Side-chain substitutions in a nanobody against a DUF3630 family protein

The nanobody covers a largely hydrophobic patch of strands on a DUF3630 family protein from Pseudomonadota, together with the neighbouring loops and a short stretch of helix. All structures and binding outcomes described here are predictions from a computational model, and none has been measured experimentally.

Target sequence: MAKTYLFLKPSELPLSASDLSAESVSPIGAEEVATCLKQALPSLAWSSPTEASGETENGWVEFSQPGEGSTRSLALRCSLRSDYSSLVQSLCDRFGWVAFDQTPMMFQPHRIPTAV

Starting nanobody: DVQLVESGGGLVHPGGSLRLSCAASGRTSSIYVMGWFRQAPGKDREFVAAINWRGGSTYYADSVQGRFTISRDNDKNSVYLQMNSLKPEDTAVYYCAAGSFGFGIKLDVLYEYWGRGTQVTVSS

Structure prediction before any mutation:
């Protein structure tokens, strides 16, 4: 079984979960995502410009960008059997992204995750 | 991953009807919500309708409430959008979308999977 995190690039930080809207996020282009992920997780294998996977300290990960015509998010699919919260937080801290899990909790740079 | 294929678009006169279909395949067990967004040339993509995959709750944009009906067929992993009383303002490319998050149903950024779109044109 797998769980999903979705990363978004906020227009302004910090982001309140109640302020989430189409206007509160900016595009995350495929080139930007690839640059960021190659820097943070250089061991990932890229099967396309928008898809990468590999083993990390936290376990297996699969990154992808949904939607062909609009690149506004980055999905991380990963194992239910491991804790990925520290990896997710580190990506948020490093790149200024927010992330949501499926409970849902919101992660954002340099802040404790909060319930949505 | 999940693949979405739309069908049923076309040209109709104002007041007419169309039914859009979207078939999902692949890792569909992770889907929480499926729905439709649309984009007219030069305009932002906007929410149209969505349905909760298990519970069947439906959500509609104000502009289509009462005219459009979303439904699902879990056996075929498909959703349908019945569009009645069509107006020229409904002209757009309609995209099927699916997501695994149970909040922000009307926000396109929370949908992970997207179809390539089907054109709907409402014209005299």
């Amino acid at each position: 079984m797998a769980k999903t995190y979705l990363f978004l690039k906020p227009s302004e930080l910090p982001l309140s979960a109640s302020d989430l809207s189409a206007e509160s996020v900016s595009p995350i282009g495929a080139e930007e995502v690839a640059t960021c992920l190659k820097q943070a997780l250089p061991s990932l294998a890229w099967s396309s410009p928008t898809e990468a996977s590999g083993e990390t300290e936290n376990g297996w990960v699969e990154f992808s960008q949904p939607g062909e015509g609009s690149t506004r998010s980055l999905a991380l699919r990963c194992s239910l059997r491991s804790d990925y919260s520290s990896l997710v937080q580190s990506l948020c801290d490093r790149f200024g992204w927010v992330a949501f899990d499926q409970t849902p909790m919101m992660f954002q740079p340099h802040r404790i995750p909060t319930a949505v | 991953d999940v693949q979405l294929v739309e069908s049923g678009g076309g040209l109709v006169h104002p007041g007419g009807s169309l039914r859009l279909s979207c078939a999902a395949s692949g890792r569909t067990s992770s889907i929480y919500v499926m729905g439709w967004f649309r984009q007219a040339p030069g305009k932002d993509r906007e929410f149209v309708a969505a349905i909760n995959w298990r519970g069947g709750s439906t959500y509609y944009a104000d502009s289509v409430q009462g005219r459009f009906t979303i439904s699902r067929d879990n056996d075929k992993n498909s959703v349908y959008l019945q569009m009645n009383s069509l107006k020229p303002e409904d002209t757009a490319v309609y995209y099927c979308a699916a997501g695994s998050f149970g909040f922000g149903i009307k926000l396109d950024v929370l949908y992970e999977y997207w179809g390539r779109g089907t054109q709907v044109t409402v014209s005299s």

Residues are numbered sequentially along each chain, not by an antibody scheme. The target's Leu6, Leu8, Leu20 and Phe100 provide nonpolar surface, with Arg72, Arg77 and Gln102 adding charged and polar groups. The starting binder engages this site mainly through its third complementarity-determining region (CDR3), joined by Arg27 in CDR1 and Trp114 in the framework. Each round makes substitutions in the binder, starting from the best design so far.

Round 1. Two CDR3 residues change: phenylalanine 101 to tyrosine and leucine 107 to histidine. Phe101 lies against the target's Thr4, Leu6, Phe100, Asp101 and Gln102, and Leu107 against its Leu20 and Ser21. The variant is predicted to bind far worse and is dropped. Both new side chains hydrogen-bond to the target backbone, but binder Ser100 loses its backbone hydrogen bond to target Gln102. The new bonds may not repay the cost of burying polar groups, though neither substitution is isolated.

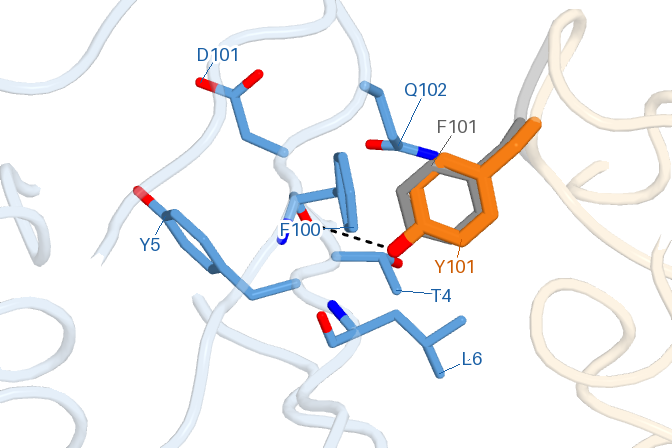
Phenylalanine 101 to tyrosine, with the old side chain in gray, the new one in orange and target residues, including Leu6, Phe100 and Gln102, in blue. Dashes in these pictures mark polar contacts in a single prediction; the discussion ignores those that don't recur across predictions.

Round 2. Phenylalanine 101 to tyrosine is now paired with glutamate 112 to arginine. Glu112, also in CDR3, only grazes the target's Thr4, Leu6, Pro66 and Gly67. Predicted affinity falls steeply, so the starting design stays. Tyr101 meets target Phe100 and Pro104 and bonds to the Asp101 backbone, while Arg112 hardly reaches the target. Binder Ser100 loses both hydrogen bonds to target Gln102, which may contribute to the fall.

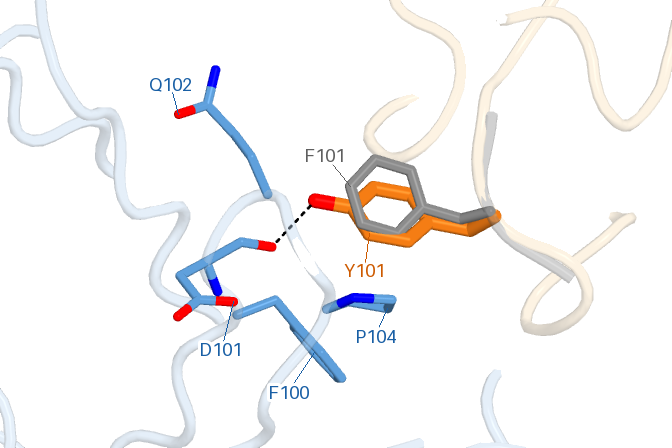
Phenylalanine 101 to tyrosine beside target Phe100, Asp101, Gln102 and Pro104, with the old binder laid onto the new pose.

Round 3. The substitutions are leucine 110 to phenylalanine and tyrosine 111 to asparagine, both in CDR3. Leu110 brushes target Leu6 and Leu20, and Tyr111 brushes target Pro66. This design ranks far lower and is discarded. The model cannot place it reliably on the target, so no contacts explain the loss. One or both original residues may help shape the loop.

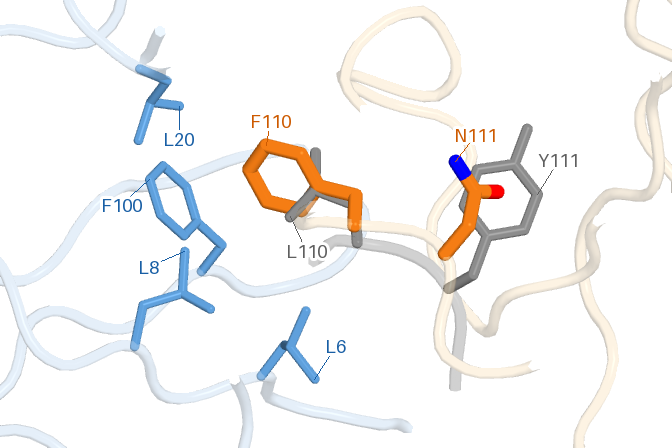
Leucine 110 to phenylalanine and tyrosine 111 to asparagine, with target Leu6, Leu8, Leu20 and Phe100.

Round 4. Aspartate 108 to arginine accompanies tyrosine 111 to phenylalanine. Asp108 in CDR3 forms a salt bridge with target Arg72, whereas Tyr111 has only its slight contact with target Pro66. The pair is predicted to bind more weakly and is not kept. The binder shifts, and neither new residue holds a stable contact. Placing a positive charge where Arg72 had a negative partner is a plausible cause.

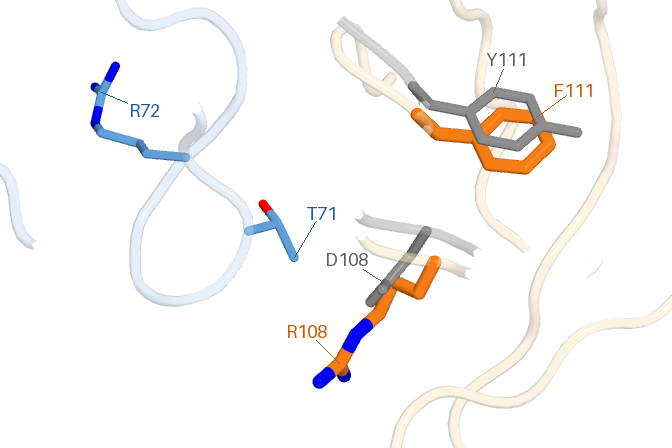
Aspartate 108 to arginine and tyrosine 111 to phenylalanine, with target Thr71 and Arg72.

Round 5. This round changes valine 109 to tyrosine and glutamate 112 to histidine. Val109 in CDR3 rests on target Leu8 and Arg72, while Glu112 makes only glancing contacts. The variant is predicted to bind better and becomes the best design so far. Tyr109 keeps the valine's partners, reaches target Ser21 and Val25, and hydrogen-bonds to the Ser21 backbone. His112 settles against target Pro66 and Ala75. Fuller packing at either position could account for the gain.

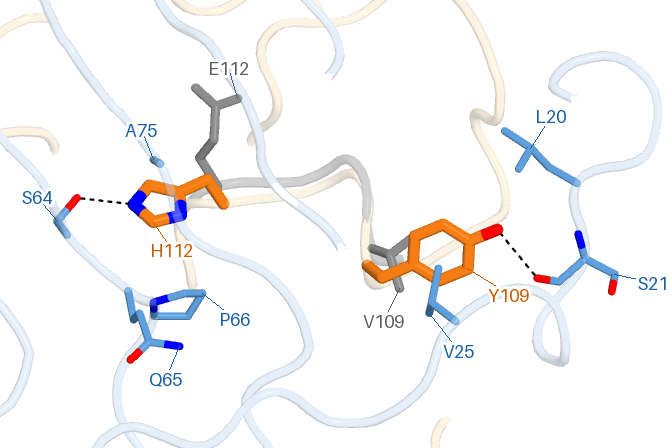
Valine 109 to tyrosine and glutamate 112 to histidine, with target residues including Ser21, Val25, Pro66 and Ala75.

Round 6. Arginine 27 to leucine is combined with tyrosine 109 to aspartate. Arg27 lies against target Arg77 despite their like charges, and Tyr109 spans target Leu8, Ser21, Val25 and Arg72. The design ranks much lower and is set aside. No reliable binding arrangement emerges to explain why. A carboxylate may be poorly suited to the nonpolar surface of Leu8 and Val25, but the loss of Arg27 could also matter.

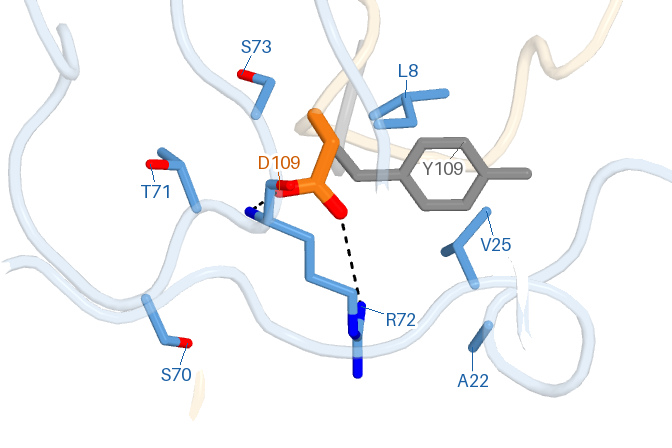
Tyrosine 109 to aspartate, with target residues including Leu8, Val25 and Arg72.

Round 7. Two neighbours change, aspartate 108 to tyrosine and tyrosine 109 to arginine. Both original residues contact target Arg72, the first through its salt bridge. Predicted affinity falls, and the round 5 design stands. Tyr108 lies against target Ala22, Ser70 and Thr71, and Arg109 hydrogen-bonds to the target backbone at Ala22, Val25 and Ser70. These additions apparently do not make up for the lost salt bridge and the lost packing on target Leu8.

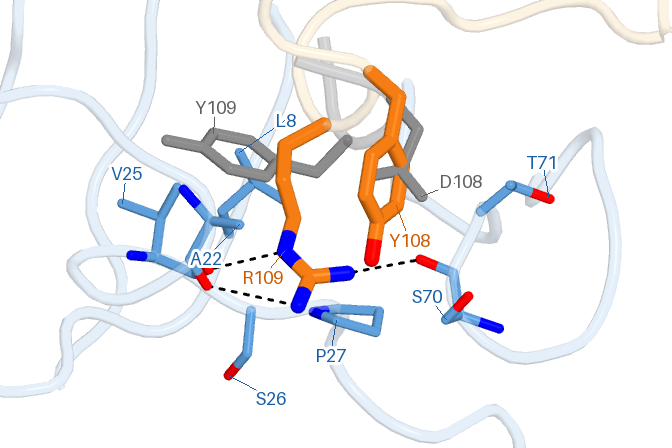
Aspartate 108 to tyrosine and tyrosine 109 to arginine, with target residues including Ala22, Val25, Ser70 and Thr71.

Round 8. Tyrosine 111 to methionine comes with histidine 112 to serine. Tyr111 skims target Pro66, and His112 sits against target Pro66 and Ala75. The ranking is essentially unchanged, and neither substitution is carried forward. Both new residues touch the target only lightly, while binder Ser100 regains a hydrogen bond to target Gln102 that disappeared in round 5. Small gains and losses may cancel.

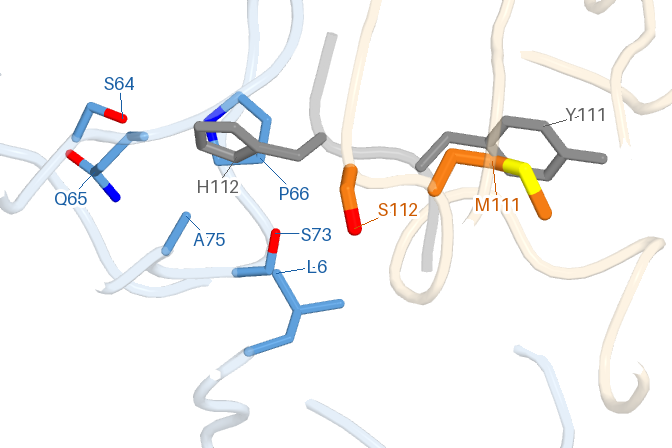
Tyrosine 111 to methionine and histidine 112 to serine, with target residues including Leu6, Pro66 and Ala75.

Round 9. The substitutions are arginine 27 to histidine and aspartate 108 to tryptophan, at the positions facing target Arg77 and Arg72 respectively. The variant is predicted to bind worse and is dropped. His27 scarcely reaches Arg77, and Trp108 leans on target Ser70 and Arg72. A large ring may be a poor exchange for the salt bridge, although the effect of His27 cannot be separated.

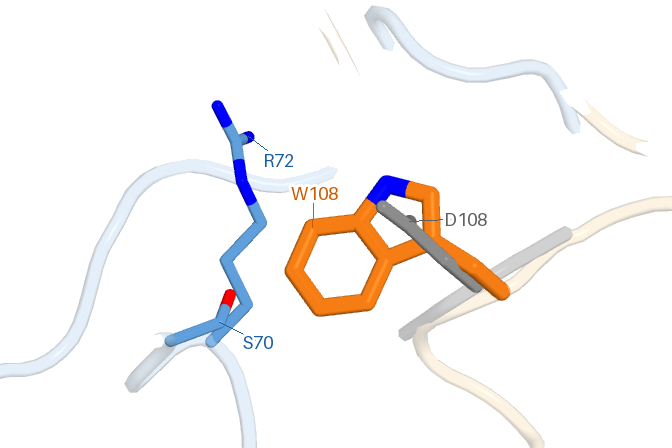
Aspartate 108 to tryptophan beside target Ser70 and Arg72.

Round 10. Arginine 27 to histidine returns, this time with leucine 110 to asparagine. Arg27 adjoins target Arg77, and Leu110 lightly touches target Leu6, Leu8 and Leu20. Predicted affinity falls sharply, leaving the round 5 design in place. His27 has no lasting contact, Asn110 grazes Leu6 and Leu8, and binder Phe103 loses its packing on target Val116. An amide probably fits poorly among leucines, but His27 may share responsibility.

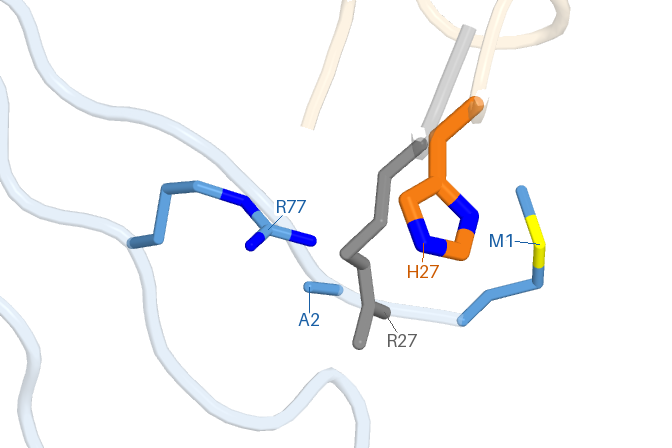
Arginine 27 to histidine, with target Met1, Ala2 and Arg77.

Round 11. Phenylalanine 101 to tyrosine is made alone. In the best design so far, Phe101 contacts target Leu6, Phe100, Asp101 and Gln102. The variant is predicted to bind far more weakly and is rejected. The model finds no dependable placement for it. Since only a hydroxyl is added, this version of the interface seems unable to accommodate that group.

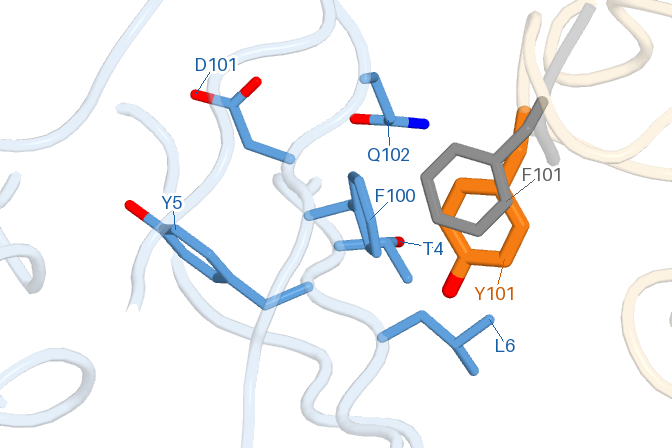
Phenylalanine 101 to tyrosine, with target residues including Leu6, Phe100, Asp101 and Gln102.

Round 12. The single substitution is tyrosine 113 to phenylalanine, at the end of CDR3, where Tyr113 makes no consistent contact with the target. Predicted binding stays about the same, and the change is not adopted. Phe113 just reaches target Arg77, and the missing hydroxyl appears to matter little here.

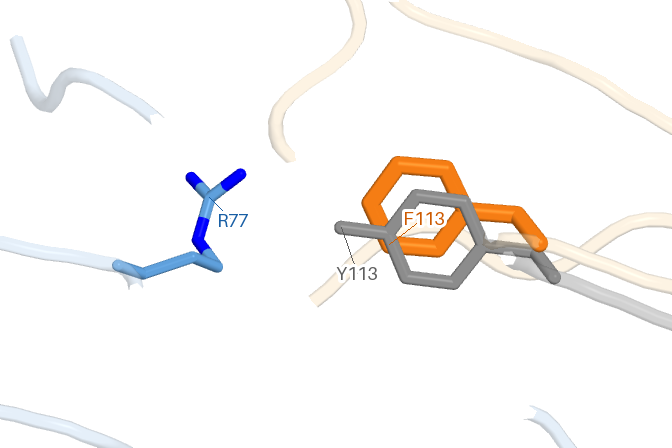
Tyrosine 113 to phenylalanine, with target Arg77.

Round 13. Histidine 112 to leucine is combined with tyrosine 113 to phenylalanine. His112 rests on target Pro66 and Ala75, while Tyr113 has no regular partner. The design ranks higher, and both substitutions are carried forward. Leu112 turns to target Thr4 and Leu6, and Phe113 brushes target Thr4 and Gln102. Binder Ser100 recovers its hydrogen bond to Gln102, and binder Arg27 leaves the like-charged target Arg77. Because Phe113 alone was neutral, the nonpolar Leu112 is the likelier driver, though the two may cooperate.

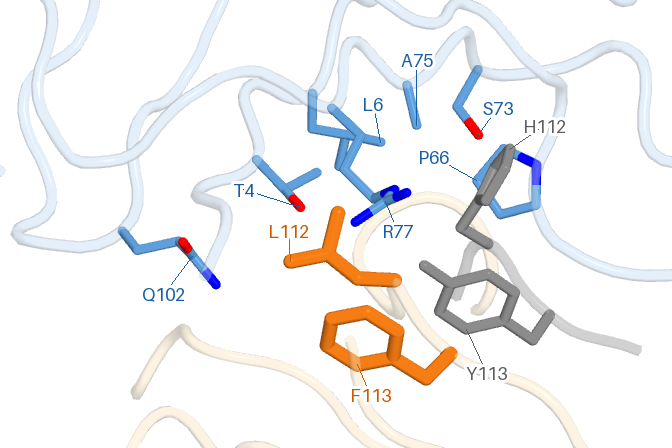
Histidine 112 to leucine and tyrosine 113 to phenylalanine, with target residues including Thr4, Leu6, Pro66 and Gln102.

Round 14. This round changes phenylalanine 101 to leucine and tyrosine 109 to glycine. Phe101 now lies on target Phe100 and Pro104, and Tyr109 still covers target Leu8, Ser21, Val25 and Arg72. The variant ranks about level with the round 13 design, which is retained. Leu101 makes only light contacts, and the Gly109 backbone hydrogen-bonds to target Ser73. Binder Leu107 and Leu110 pick up target Val25 and Leu8 respectively, so repacking of the loop may compensate for the missing rings.

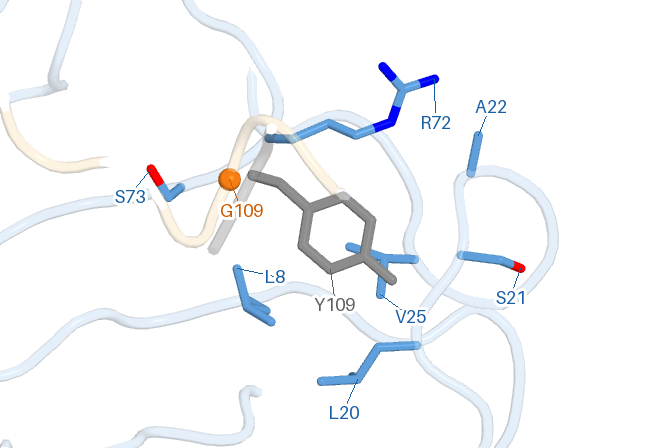
Tyrosine 109 to glycine, with target residues including Leu8, Val25, Arg72 and Ser73.

Round 15. Phenylalanine 101 to tyrosine is made alone in the round 13 design, where the ring contacts target Phe100 and Pro104. The variant is predicted to bind more tightly and becomes the best design so far. Tyr101 keeps both contacts, adds target Leu6 and hydrogen-bonds to the backbone of target Asp101. Binder Asp1 trades a salt bridge with target Arg77 for contacts with target Ala2 and Thr4, and binder Arg27 reaches target Leu80. The Asp101 bond also formed in round 2, so it cannot be the whole explanation. Only Leu112 and Phe113 distinguish this variant from that of round 11, and they presumably seat the loop so that the hydroxyl fits.

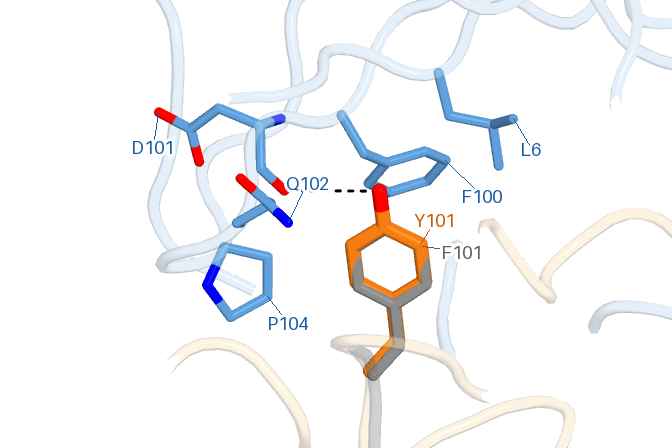
Phenylalanine 101 to tyrosine, with target Leu6, Phe100, Asp101, Gln102 and Pro104.

Round 16. The substitution is tyrosine 109 to serine. Tyr109 lies across target Leu8, Ser21, Val25 and Arg72 and bonds to the Ser21 backbone. Predicted affinity falls greatly, so the tyrosine stays. Ser109 retains only Arg72 of those partners and forms a backbone hydrogen bond to target Ser73, while binder Asp1 and Arg27 lose their newly gained contacts. Lost packing probably contributes, but size alone is not the answer, since glycine was tolerated alongside Leu101. The repacking onto Leu8 and Val25 seen then does not appear here.

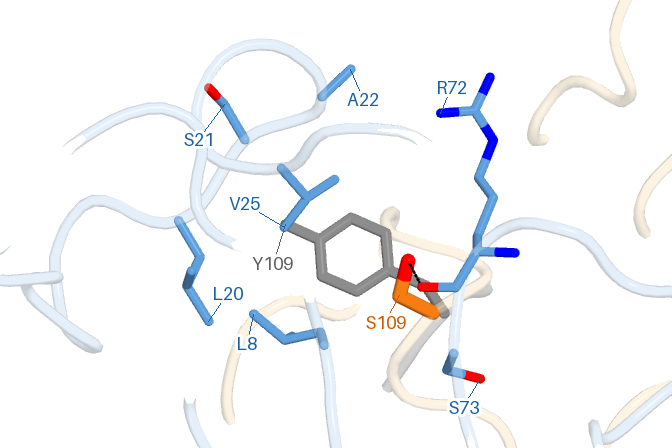
Tyrosine 109 to serine, with target residues including Leu8, Ser21, Val25, Arg72 and Ser73.

The best design overall is that of round 15, which is predicted to bind far better than the start. It carries Tyr101, Tyr109, Leu112 and Phe113.

Final nanobody: DVQLVESGGGLVHPGGSLRLSCAASGRTSSIYVMGWFRQAPGKDREFVAAINWRGGSTYYADSVQGRFTISRDNDKNSVYLQMNSLKPEDTAVYYCAAGSYGFGIKLDYLYLFWGRGTQVTVSS

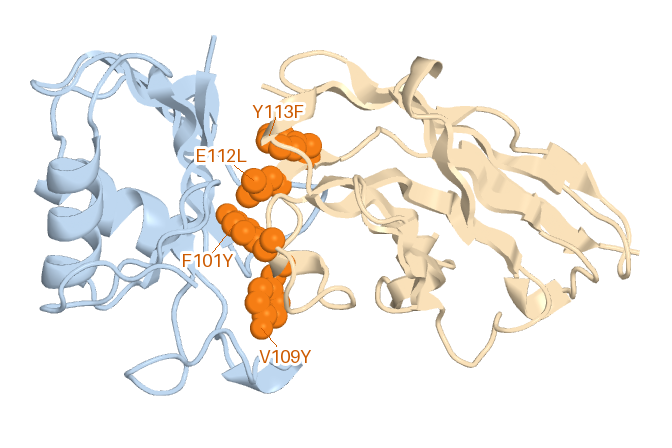
The whole final complex, with the target in pale blue, the binder in pale orange and the side chains that differ from the start as orange spheres.

Against this target, the predictions favor a CDR3 rich in aromatic and aliphatic side chains. Tyrosine suits binder position 109, where it covers target Leu8 and Val25 and bonds to the backbone. Leucine suits position 112, against target Thr4 and Leu6, with phenylalanine beside it at 113. Position 101 favors a ring on target Phe100, with tyrosine preferred only once Leu112 and Phe113 are present. The binder's Phe103, Leu107 and Leu110 gather around target Leu20, its Ser100 bonds to target Gln102, and its Trp114 rests on target Pro66 and Gly67, although positions 100, 103 and 114 are untested.

The predictions disfavor serine at binder position 109, as well as designs with a charge there, polar residues at 107 or 110, or replacements for Arg27 or Asp108. All but the serine result come from paired substitutions and are less certain. Overall, added hydrogen bonds appear to help predicted binding only when the surrounding nonpolar packing is preserved.